Engineer: What surface does the binder cover on this bacterial sugar O-acetyltransferase?

Target: MNTEEFIRIMDSGAEVQAGSDVHLHMTMLSNEAMKITAQLNNAYHTPEEIGVLMEELTGKPFPEGAYLFPPFYTDCGKNTTLGKNVFINTGCQFQDQGGITVGDGTLIGPKTVIATLNHQMDPDKRANLLPKPVKIGSKVWIGANVTILPGVTIGDGAVIAAGAVVNKDVGPNTVVGGVPAKFIKTIETRGERYEKDNRRTVVRHHDSSLGGVR

Starting binder, 74 residues: GVDEEEFYADFRELESLFEELIENPEDYSGEAFSLQMDVMDAFFEYMSSDDGDPELREEFMEAMEEAEEAIADR

Analyst: Mostly loops and strands, running from the target's Tyr67 and Phe87 past Trp141 to Arg190 and Arg193. Two binder helices and their connecting loop lie across it. Every structure and outcome here is computed, not measured.

Engineer: The first round puts aspartate in place of Glu4 and isoleucine in place of Pro25. Is that predicted to strengthen or weaken binding?

Analyst: To weaken it greatly, leaving no reliable pose. Glu4 hydrogen-bonds to the target's Tyr44, and Pro25, in the loop, rests on its Ala161 and Ile184. Shorter reach or lost loop rigidity could be responsible.

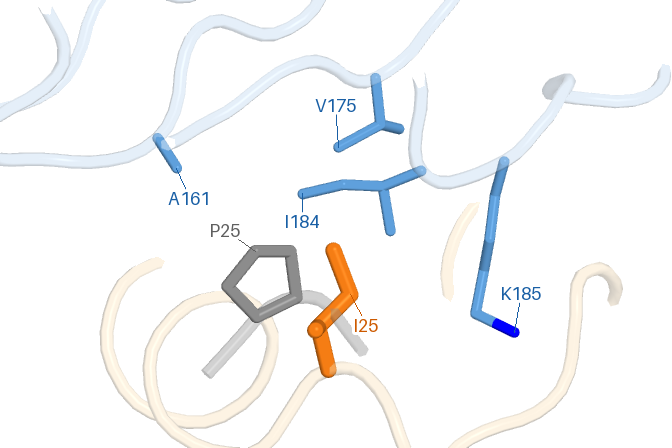
Isoleucine in place of Pro25 near the target's Ala161, Ile184 and Lys185, with the old side chain gray, the new orange and target residues blue. In every panel, a dashed line is a polar contact in that particular model; the text counts only contacts that most of the models share.

Engineer: Rate tyrosine in place of Phe18 with leucine in place of Phe44.

Analyst: Harmful, most likely, and the predicted placement becomes uncertain. Phe18 lies against the target's Trp141, Phe44 against its Asn85 and Leu107. Either the added hydroxyl or the lost ring might spoil that packing.

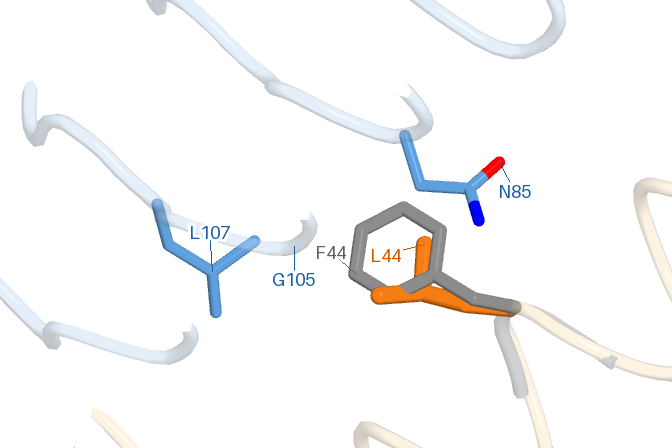
Leucine in place of Phe44, overlaid on the earlier pose, by the target's Asn85, Gly105 and Leu107.

Engineer: Up, down or flat for serine in place of Gly30 and alanine in place of Glu55?

Analyst: Flat, by prediction, so neither is kept. Position 30, in the second helix, only grazes target residues Lys185 to Glu188 either way. Position 55, in the third, makes no lasting contact.

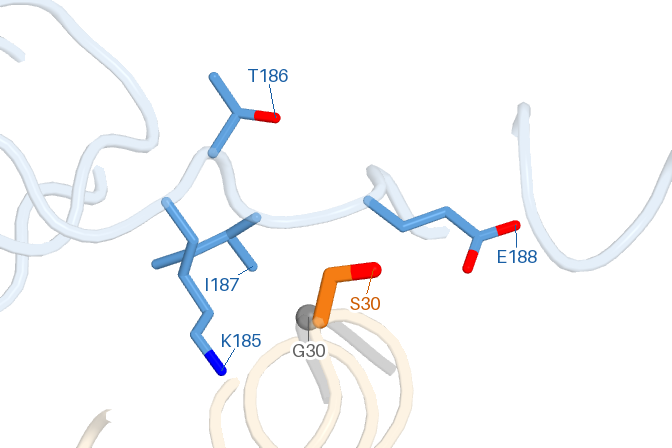
Serine in place of Gly30 beside the target's Lys185 to Glu188.

Engineer: Does serine in place of Phe18, alone, strengthen or weaken binding?

Analyst: It is predicted to weaken it, with no dependable pose. A small polar side chain presumably cannot replace the ring against the target's Trp141.

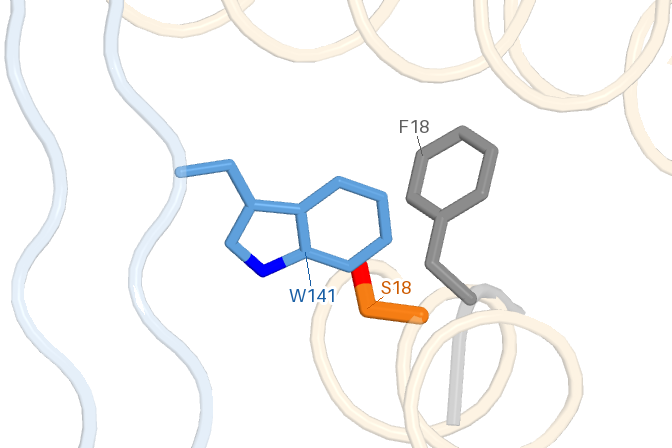
Serine in place of Phe18 by the target's Trp141.

Engineer: How do you rate tyrosine in place of Phe33 with methionine in place of Glu55?

Analyst: Probably harmful; the model cannot settle on a pose. Phe33 sits among the target's Trp141, Val159, Val175, Lys185 and Ile187. A hydroxyl may suit that largely nonpolar pocket poorly, though Met55 isn't cleared.

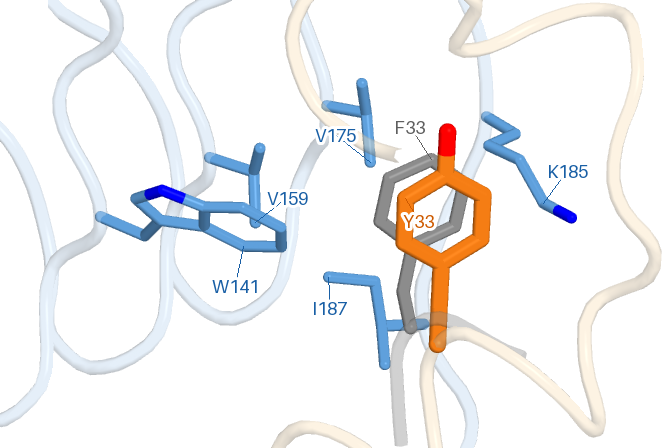
Tyrosine in place of Phe33 among the target's Trp141, Val159, Val175 and Ile187.

Engineer: Which way does binding go with valine in place of Phe11 and tyrosine in place of Glu55?

Analyst: Down, in the prediction, again without a clear pose. Phe11, on the first helix, meets the target's Phe87, and valine may be too short to do so. Tyr55 could also contribute.

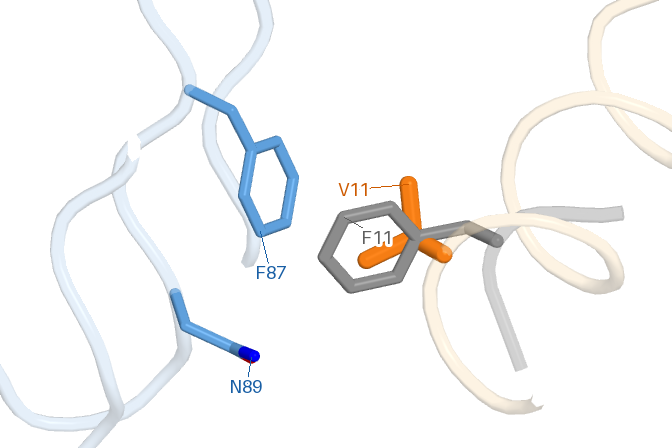
Valine in place of Phe11 near the target's Phe87 and Asn89.

Engineer: Stronger or weaker with serine in place of Gly30 and tyrosine in place of Leu35?

Analyst: Predicted stronger, and this becomes the incumbent. Ser30 forms a backbone hydrogen bond with the target's Glu188, while binder Ser34 loses its bond to that backbone. Tyr35 lies against the target's Arg193, which leucine only brushed, and aromatic rings pair well with arginine. Ser30's earlier neutral showing hints at Tyr35, without isolating it.

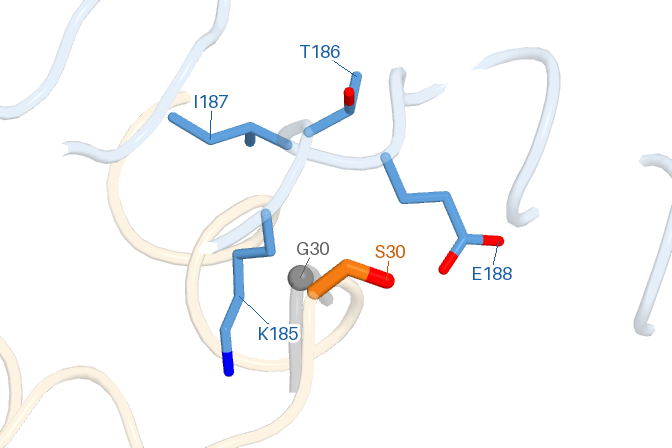
Serine in place of Gly30 alongside the target's Thr186, Ile187 and Glu188.

Engineer: Rate aspartate in place of Glu23 with arginine in place of Asp38.

Analyst: Likely harmful. Position 23 hardly reaches the target's Ala162 in either form. Asp38, however, forms salt bridges with the target's Arg190 and Arg193, and arginine puts a positive charge beside both. Repulsion is the plausible cause.

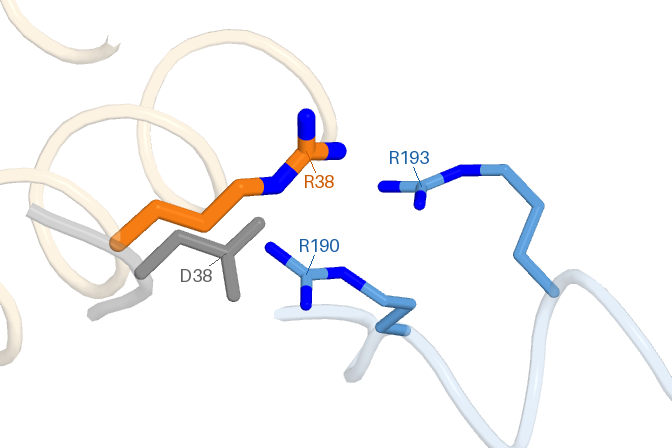
Arginine in place of Asp38 by the target's Arg190 and Arg193.

Engineer: Up, down or flat for valine in place of Ile22 and tyrosine in place of Ser30?

Analyst: Sharply down, as modelled, with no trustworthy pose. Ile22 nestles against the target's Trp141, Gly143 and Ala161, and its backbone bonds to Ala162. Valine may underfill that spot, or tyrosine may crowd the backbone contact at position 30.

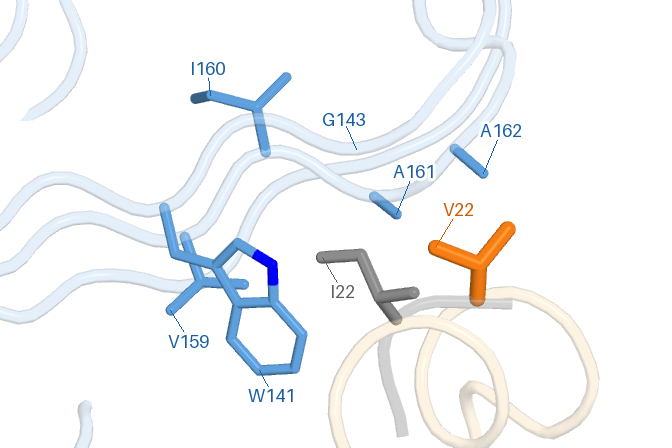
Valine in place of Ile22, overlaid on the earlier pose, near the target's Trp141, Gly143 and Ala161.

Engineer: Would tyrosine in place of Glu26 and arginine in place of Ser29 strengthen or weaken binding?

Analyst: The prediction is far weaker, with the placement unresolved. In the loop, Glu26 leans on the target's Ile184 and Ser29 skims its Lys185. Added bulk, or positive charge near that lysine, may be to blame.

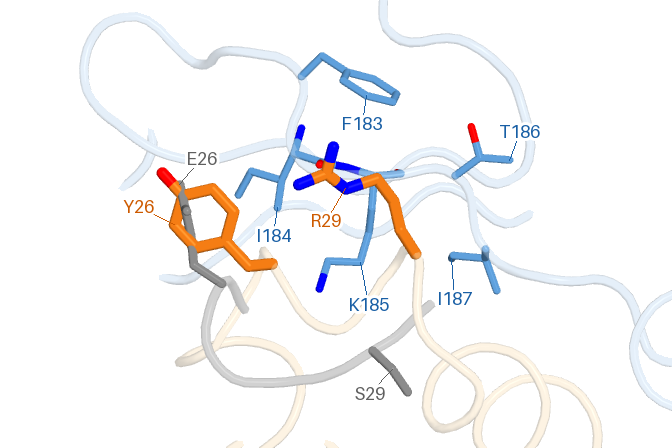
Tyrosine in place of Glu26 and arginine in place of Ser29, overlaid on the earlier pose, along the target's Phe183 to Ile187.

Engineer: Your rating for histidine in place of Glu4 and tryptophan in place of Phe7?

Analyst: Beneficial, most likely, and both join the incumbent. His4 keeps contact with the target's Pro47 and adds Tyr67. Trp7 covers the target's Tyr67 and Phe87 as phenylalanine did, with a broader ring. More aromatic packing may explain it, though the credit can't be divided.

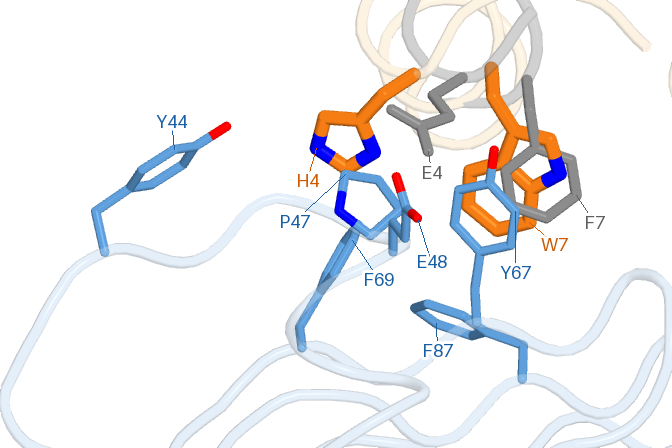
Histidine in place of Glu4 and tryptophan in place of Phe7 near the target's Pro47, Tyr67 and Phe87.

Engineer: Which direction for serine in place of Ile22 and phenylalanine in place of Gln36?

Analyst: Down, the model says. Phe36 touches the target's Trp141 as glutamine did, but Ser22 gives up isoleucine's packing and the backbone bond to the target's Ala162. That loss seems to outweigh contacts gained elsewhere.

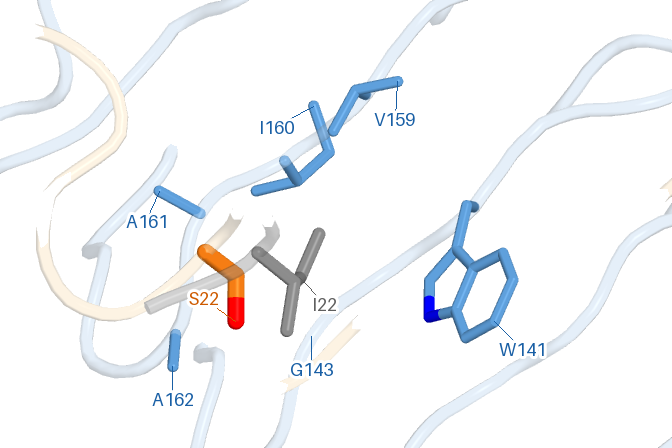
Serine in place of Ile22 near the target's Trp141, Ala161 and Ala162.

Engineer: Does asparagine in place of Glu19 strengthen or weaken binding?

Analyst: It is predicted to strengthen it, so the incumbent takes Asn19. Neither side chain on this first-helix position steadily touches the target. Binder His4 gains contact with the target's Glu48 and Ser30 loses the target's Ile187, but the contacts don't really explain the gain.

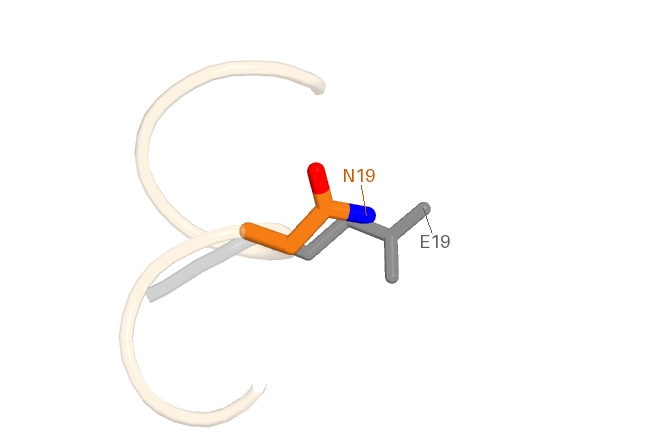
Asparagine in place of Glu19, with no target residue close enough to draw.

Engineer: Rate serine in place of Asp38.

Analyst: Harmful, in all likelihood. One hydrogen bond to the target's Arg193 replaces salt bridges to both arginines. Since neutral and positive replacements both accompany a decline, the negative charge itself appears valuable.

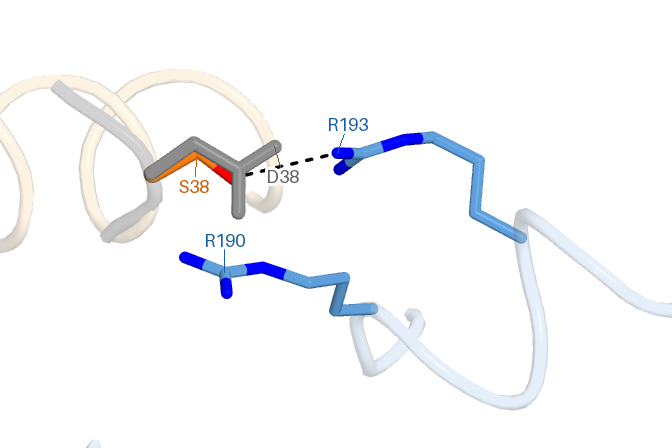
Serine in place of Asp38 by the target's Arg190 and Arg193.

Engineer: Up, down or flat for serine in place of Asp3 and tryptophan in place of Phe33?

Analyst: Far down, by prediction. Position 3 stays clear of the target. Trp33 still meets the target's Val159, Val175 and Ile187 but loses Lys185, and distant binder His4 loses its hydrogen bonds to the target's Glu48 and Tyr67. The larger ring may shift the whole binder, although Ser3 neighbors His4 and could matter too.

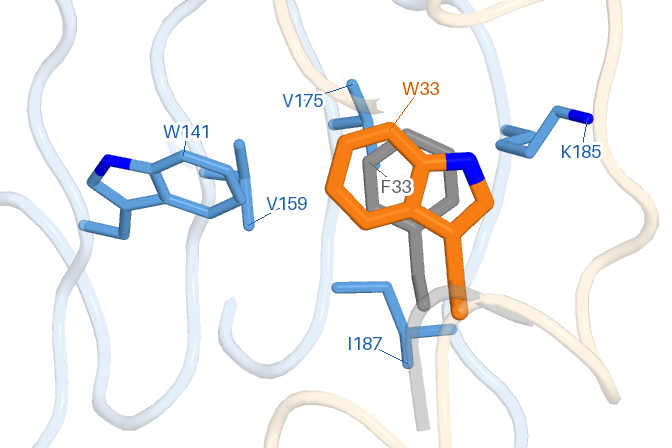
Tryptophan in place of Phe33 among the target's Val159, Val175, Lys185 and Ile187.

Engineer: Which design comes out best?

Analyst: The incumbent carrying His4, Trp7, Asn19, Ser30 and Tyr35, predicted to bind far better than the start: GVDHEEWYADFRELESLFNELIENPEDYSSEAFSYQMDVMDAFFEYMSSDDGDPELREEFMEAMEEAEEAIADR

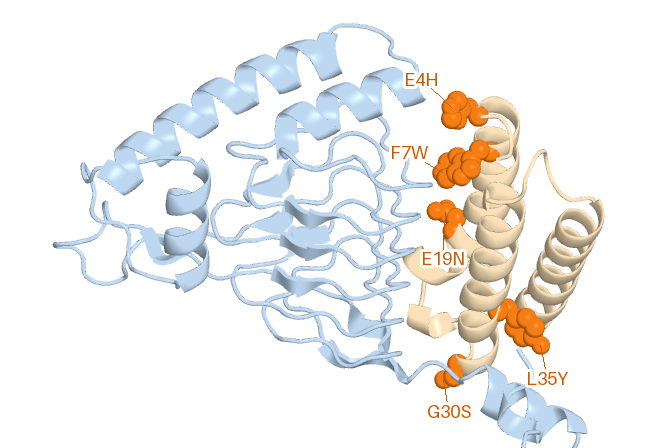
The final complex, target pale blue and binder pale orange, with side chains that differ from the start as orange spheres.

Engineer: So what does this target want from a binder?

Analyst: The predictions favor rings at binder positions 4, 7 and 11, over the target's Pro47, Tyr67 and Phe87. They favor Phe18 and Ile22 against its Trp141, and Phe33 in the pocket by its Val159 and Val175. Near the target's arginines, they prefer aspartate at 38 and probably tyrosine at 35, with a small residue at 30 close to the target's backbone. The single mutations argue against serine at 18 or 38. The paired ones suggest, less firmly, avoiding smaller side chains at 11, 22 or 44, larger rings at 33, positive charge at 38, and changes to the connecting loop.